User: The site on this Chloroflexota bacterium response regulator transcription factor mixes positively charged arginines with histidines, a leucine and alanines. How can a helical minibinder satisfy both the charged and the greasy parts?

Target: MSIVALVPDLIAGSWIEDAAARAGVTVRRVAAPDELPPAGGVELLVVDWGERQPGWGTTLSDWRDEAGPAGPAILLFGPHRDLDGHAAARRAGLGPMIARSRLRDELAARLAAGSAGGARR

Starting binder: HPTEEEEEELRREADELIDAIIWHFLDRDDPRLRQMLDEMFDAYEEEEMDRELLEAFKRMFREFLRSQ

Folding the sequences together gives this model.
């Protein structure tokens, strides 16, 4: 499973790396959207949406769309109280922003699903 | 006095309700929804959210939805 974390802050990034390491998955961390690898090679992008800058919504949406229908899943997290963040996520069509407190469990669930996915019957 | 498991369940339910209210708030910036969110966030941050208060917020949201 190929995971990229768009997380400018080092401390927040370590939470994602720790969760992925428990599943035996390494995470490529980037600090800005212009550092993203080609979307076609990515299965999940995790974004610290609380640290978003102007233009992130459009940039990330365009990046995902370059991979077509089989493009990466995107998981946005940030401060639950940030109503502007919720609105920005909705306008960008990137899925909902989840609370930071729920990130560890949500990431663990996605990693488990990816590990056991289409190979199992 | 709630157990740790009951407190985690309450937090999950509160988060889900907040998400539902946010979803409607983003469709229509209604002051009643904003007030509910402000009160829920305040109660949550002050660790004053309990089962009775959460059920009261659920009833308020259901009443709002009926009035639409």

Advisor: It starts with acidic side chains against target Arg81, Arg90 and Arg102, and hydrophobic ones around target His80, Leu83 and His86. Every structure and binding outcome here is computed, not measured.

User: The first round edits the binder's Phe25 to Met in helix 1, and Asp42 to Thr and Glu45 to Asp in helix 2. Phe25 touches target Leu83, and both acids pair with target Arg81. Gain, loss or neutral?

Advisor: A large predicted loss, with no reliable placement. Removing one acid and shortening the other may undo the Arg81 pairing, though Met25 could contribute.

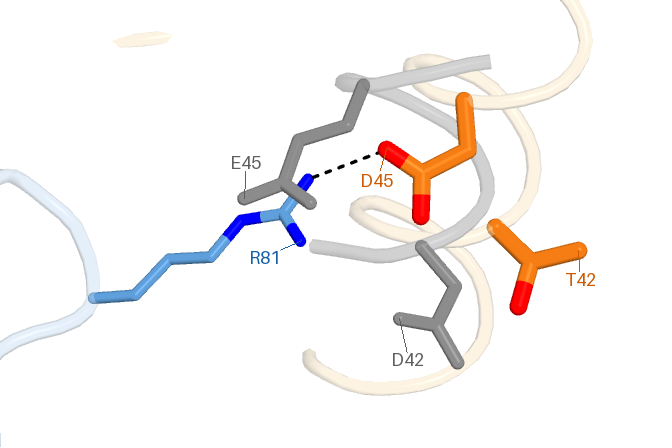
Glu45 to Asp and Asp42 to Thr beside target Arg81, with old side chains gray, new ones orange and target residues blue. Dashes in these pictures mark polar contacts in a single prediction; the text goes by what most predictions agree on, which may be fewer bonds.

User: Quick check on Phe41 to His, in helix 2 against target His80 and Arg81: gain, loss or wash?

Advisor: A large predicted loss. Docking becomes uncertain, suggesting that this particular design depends on the larger, greasier ring.

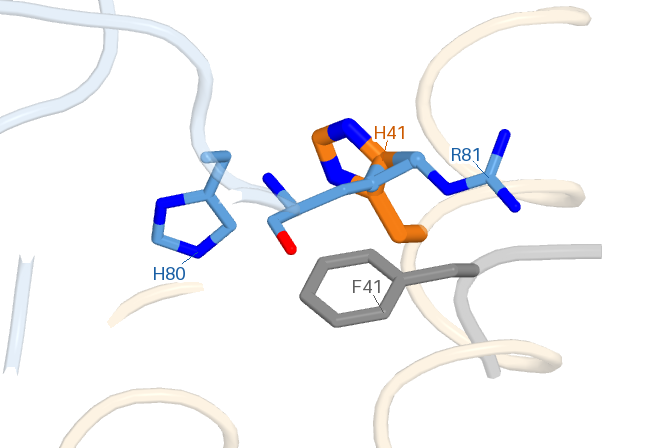
Phe41 to His beside target His80 and Arg81.

User: Next come Asp15 to Glu, Trp23 to Pro, Arg28 to Lys and Leu53 to Ala. In helix 1, Asp15 touches target His80 and Arg102, and Trp23 meets target Arg90; the others lack steady contacts. An improvement?

Advisor: No, predicted binding is on par. Glu15 adds a hydrogen bond to target Ser101 while Pro23 loses packing against Arg90, possibly offsetting it. The starting design stays.

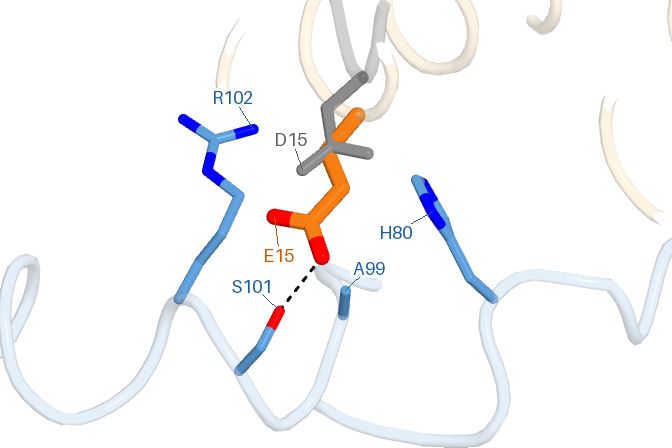
Asp15 to Glu beside target His80, Ala99, Ser101 and Arg102.

User: True or false: editing that same Asp15 to Tyr weakens predicted binding.

Advisor: False; it is predicted to bind more tightly and becomes the running best. Tyr15 keeps both neighbours and reaches target Ala99, touching it and hydrogen bonding to its backbone, which probably explains the gain.

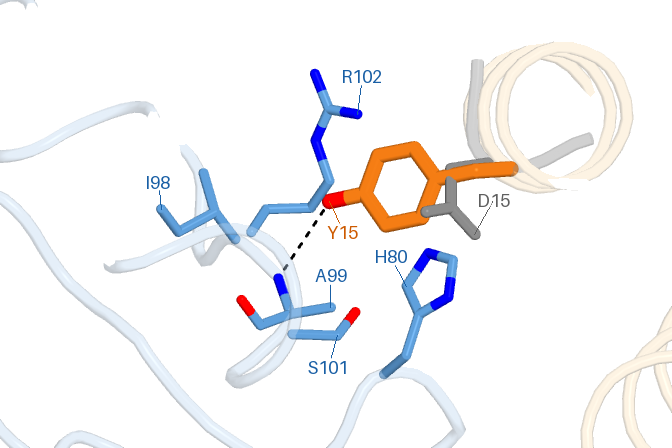
Asp15 to Tyr beside target His80, Ala99 and Arg102.

User: Can Leu10 to Val, Ile18 to Met and Phe41 to His together be considered beneficial? In helix 1, Leu10 has no steady partner and Ile18 rests on target His80; Phe41 meets His80 and Arg81.

Advisor: Yes, predicted binding improves, and all three carry forward. His41 retains the packing and hydrogen bonds to His80, which Met18 only grazes. His41 alone hurts the starting design, so its effect seems to depend on Tyr15 or the accompanying edits.

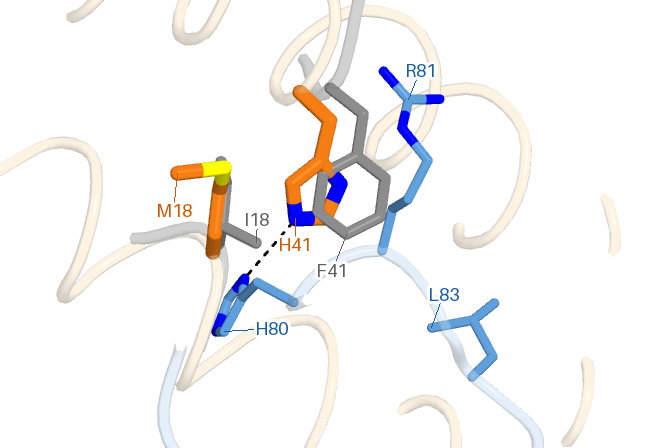
Phe41 to His and Ile18 to Met beside target His80, Arg81 and Leu83.

User: Label Met18 to Ser, at that light contact with target His80, as gain, loss or neutral.

Advisor: A large predicted loss, leaving no dependable pose. So faint a contact hardly explains it; perhaps a hydrophobic side chain here supports the binder's own helices.

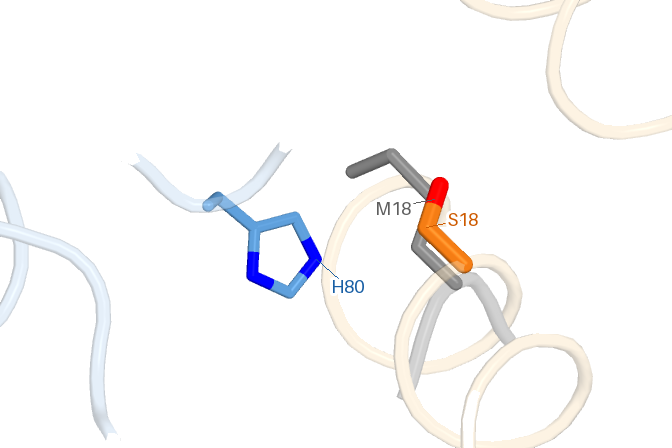
Met18 to Ser beside target His80.

User: Arg12 to Asn changes a helix 1 residue with no steady target contact. Gain, loss or wash?

Advisor: A predicted gain, and the new running best. Asn12 hydrogen bonds to target Arg102, and removing a positive charge near that arginine may also help.

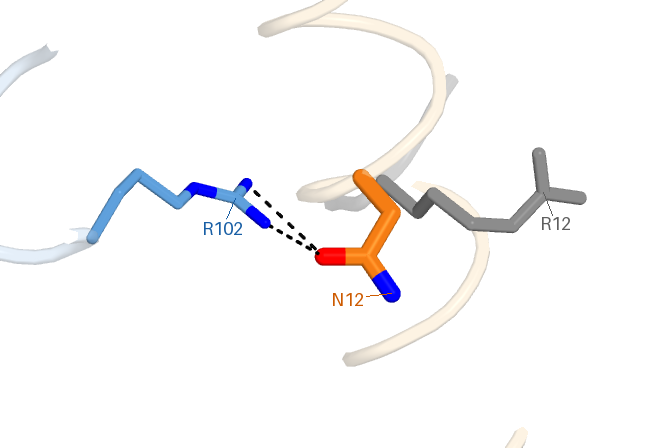
Arg12 to Asn beside target Arg102.

User: This round combines Tyr15 to His, Ile22 to Val, Phe25 to Leu and Arg34 to His. On the target, Tyr15 meets His80, Ala99 and Arg102, Ile22 meets Leu83 and His86, and Phe25 meets Leu83, which helix 2's Arg34 brushes. Is it an improvement?

Advisor: No, a large predicted step backward, without a settled pose. Shrinking several side chains may leave gaps, but no single edit can be blamed.

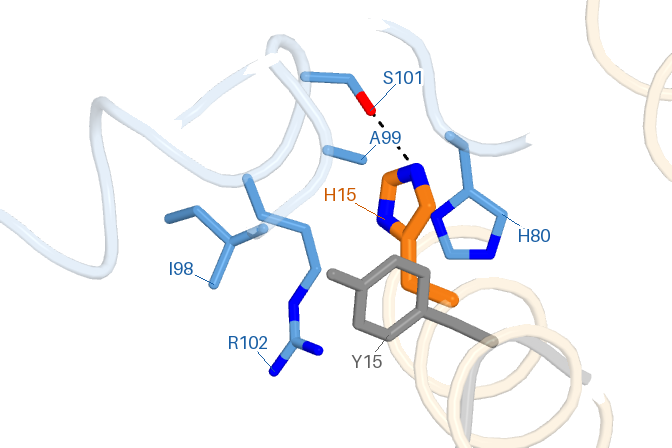
Tyr15 to His beside target His80, Ala99 and Arg102.

User: Tyr44 in helix 2 hydrogen bonds to target Arg102. True or false: Tyr44 to Asp loosens predicted binding.

Advisor: True, modelled binding is far weaker and placement unreliable. An acid might seem to suit arginine, but aspartate probably lacks the ring's reach and bulk.

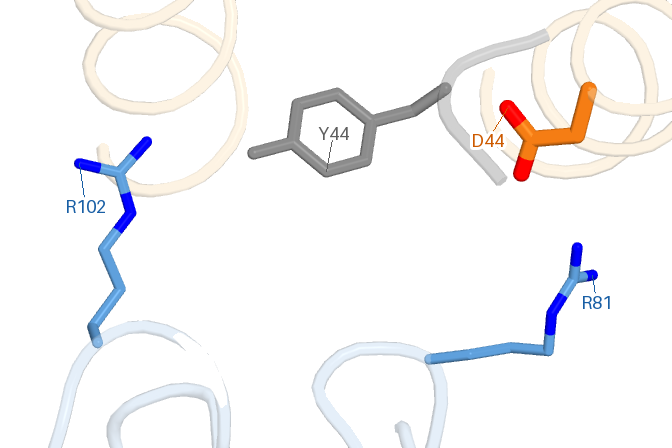
Tyr44 to Asp, overlaid beside target Arg81 and Arg102.

User: Leu26 in helix 1 lies against target His86, Ala87 and Arg90. Is Leu26 to Gln beneficial?

Advisor: No, it is predicted to be strongly detrimental. No convincing pose emerges, plausibly because a polar amide is costly to bury against this target helix.

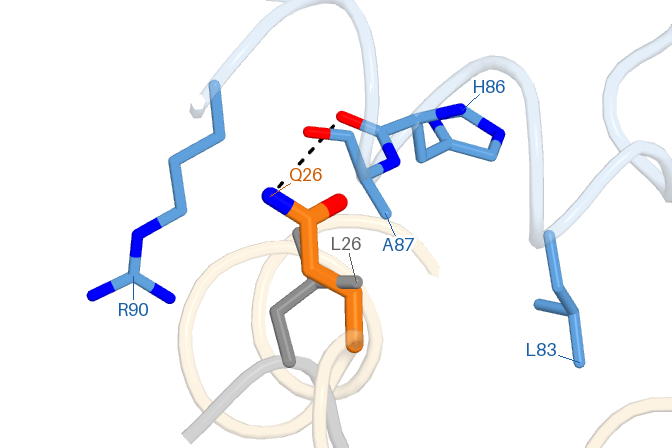
Leu26 to Gln beside target Leu83, His86, Ala87 and Arg90.

User: Take Ile22 to Phe, Phe25 to Gln, Leu26 to Ser and, in helix 2, Leu37 to Phe. Together the original residues cover target Leu83, His86, Ala87 and Arg90. Gain, loss or neutral?

Advisor: A large predicted loss. The binder shifts: Phe22 meets target Ala12, Trp15 and Ile16, and Phe37 meets target Ile11 and Trp15. Gln25 skims target Ser101, and Ser26 has no steady partner. The reshaped face apparently no longer matches the original patch.

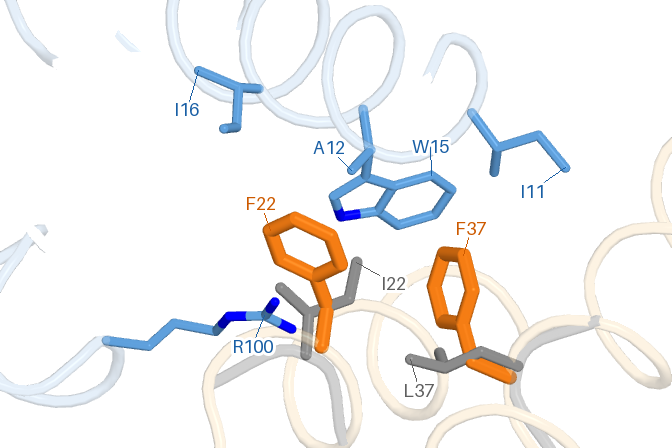
Ile22 to Phe and Leu37 to Phe, overlaid beside target Ile11, Ala12, Trp15 and Ile16.

User: Quick check on Tyr15 to Ile, where the ring touches target His80, Ala99 and Arg102: gain, loss or wash?

Advisor: A predicted loss. Ile15 keeps only Arg102, perhaps because its short, early-branching side chain cannot reach the others.

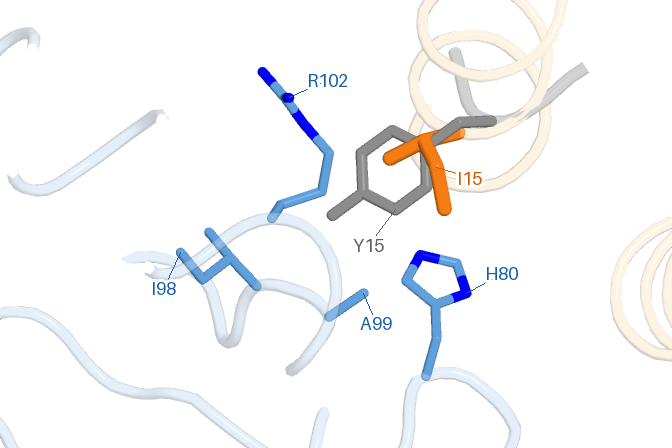
Tyr15 to Ile beside target His80, Ala99 and Arg102.

User: Do Glu16 to Asp in helix 1, plus Phe61 to Tyr and Arg62 to Gln in helix 3, improve on the running best? None of the originals steadily touches the target.

Advisor: No, predicted binding is on par. The replacements make no lasting contacts either, which likely explains it, and they are not kept.

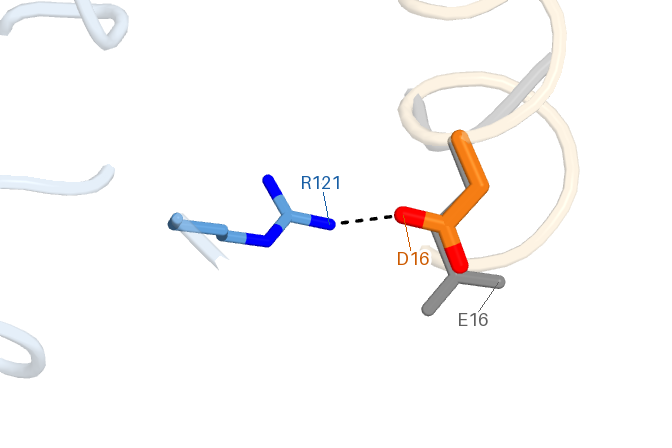
Glu16 to Asp with target Arg121.

User: True or false: Tyr15 to Lys, again facing target His80, Ala99 and Arg102, lowers predicted affinity.

Advisor: True, expected affinity falls sharply, with no trustworthy pose. Lysine may both sacrifice packing and repel Arg102.

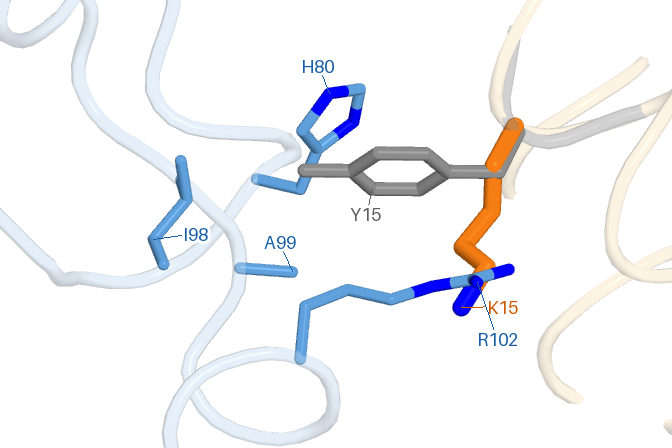
Tyr15 to Lys, overlaid beside target His80, Ala99 and Arg102.

User: Can Tyr15 to Leu, Glu16 to Asp, Trp23 to Pro and Met60 to Gln be regarded as beneficial? Tyr15 has those same partners, Trp23 has a backbone hydrogen bond with target Arg90, and Glu16 and helix 3's Met60 lack steady contacts.

Advisor: Yes, predicted binding improves, and all four join the running best. Leu15 preserves tyrosine's packing without its hydrogen bond, while Pro23 only grazes Arg90. Binder Asp16 and Asp19 gain salt bridges to target Arg102, and Asn12's bond to it now involves backbone. Met18 settles against target His80, while Ile22 leaves Leu83. The added charge pairing may drive the gain, but no edit is isolated.

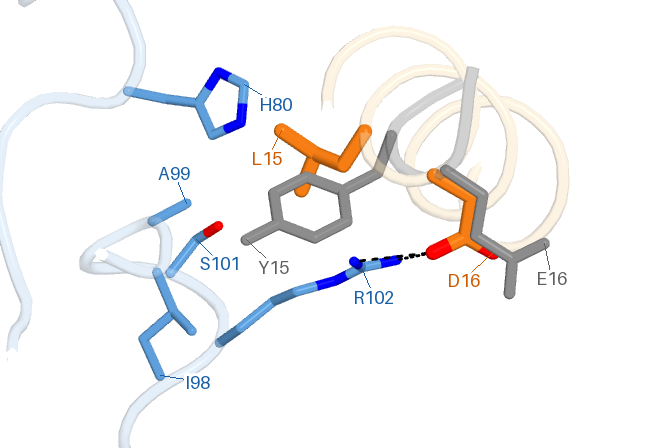
Tyr15 to Leu and Glu16 to Asp beside target His80, Ala99 and Arg102.

User: Label Phe25 to Tyr, at the contact with target Leu83, as gain, loss or neutral.

Advisor: Neutral in the prediction, so Phe25 stays. Tyr25 still covers Leu83, now joined by binder Ile22 and Arg34, but its hydroxyl appears to add little.

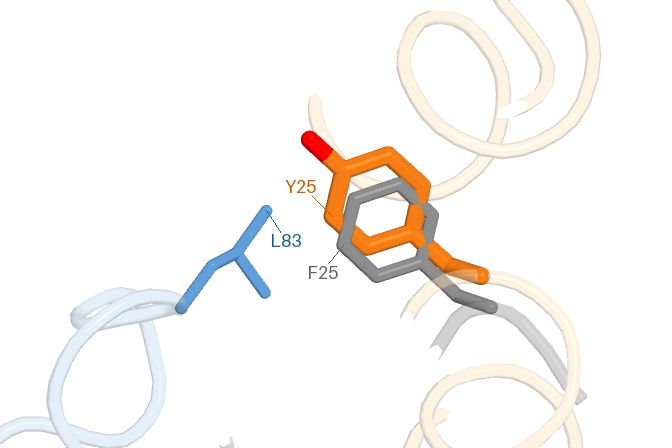
Phe25 to Tyr beside target Leu83.

User: Which design is best overall, and what does this target want?

Advisor: The best is the round fifteen design: HPTEEEEEEVRNEALDLMDAIIPHFLDRDDPRLRQMLDEMHDAYEEEEMDRELLEAFKRQFREFLRSQ

It carries Val10, Asn12, Leu15, Asp16, Met18, Pro23, His41 and Gln60. It is predicted to bind far better than the start, with a confidently modelled interface.

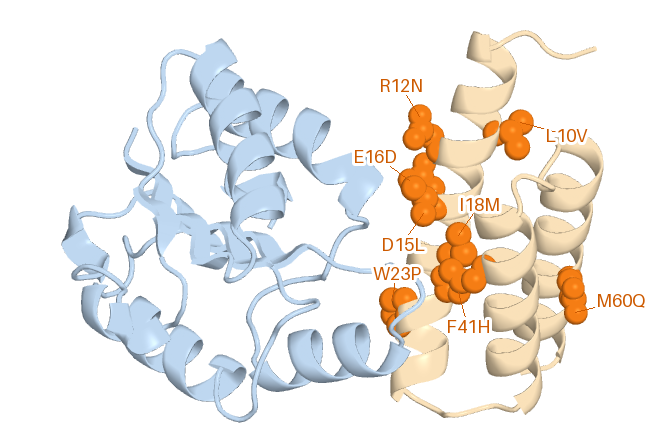
The final complex, with the target pale blue, the binder pale orange and side chains that differ from the start as orange spheres.

The predictions favor a hydrophobic centre bordered by acids. Binder Ile22, Phe25, Leu26 and Leu37 cover the target's Leu83, His86 and Ala87. Around them, binder Asp16 and Asp19 pair with target Arg102, Asp27 with Arg90, and Asp42 and Glu45 with Arg81.

Binder position 15 does best with an uncharged side chain spanning target His80, Ala99 and Arg102: tyrosine, or leucine alongside its companion edits. Position 12 favors asparagine over arginine, and histidine at 41 can hydrogen bond to target His80, though it fares well only in combination.

The predictions argue against lysine or isoleucine at 15, serine at 18, glutamine at 26 and aspartate at 44, and against trimming several contact residues at once.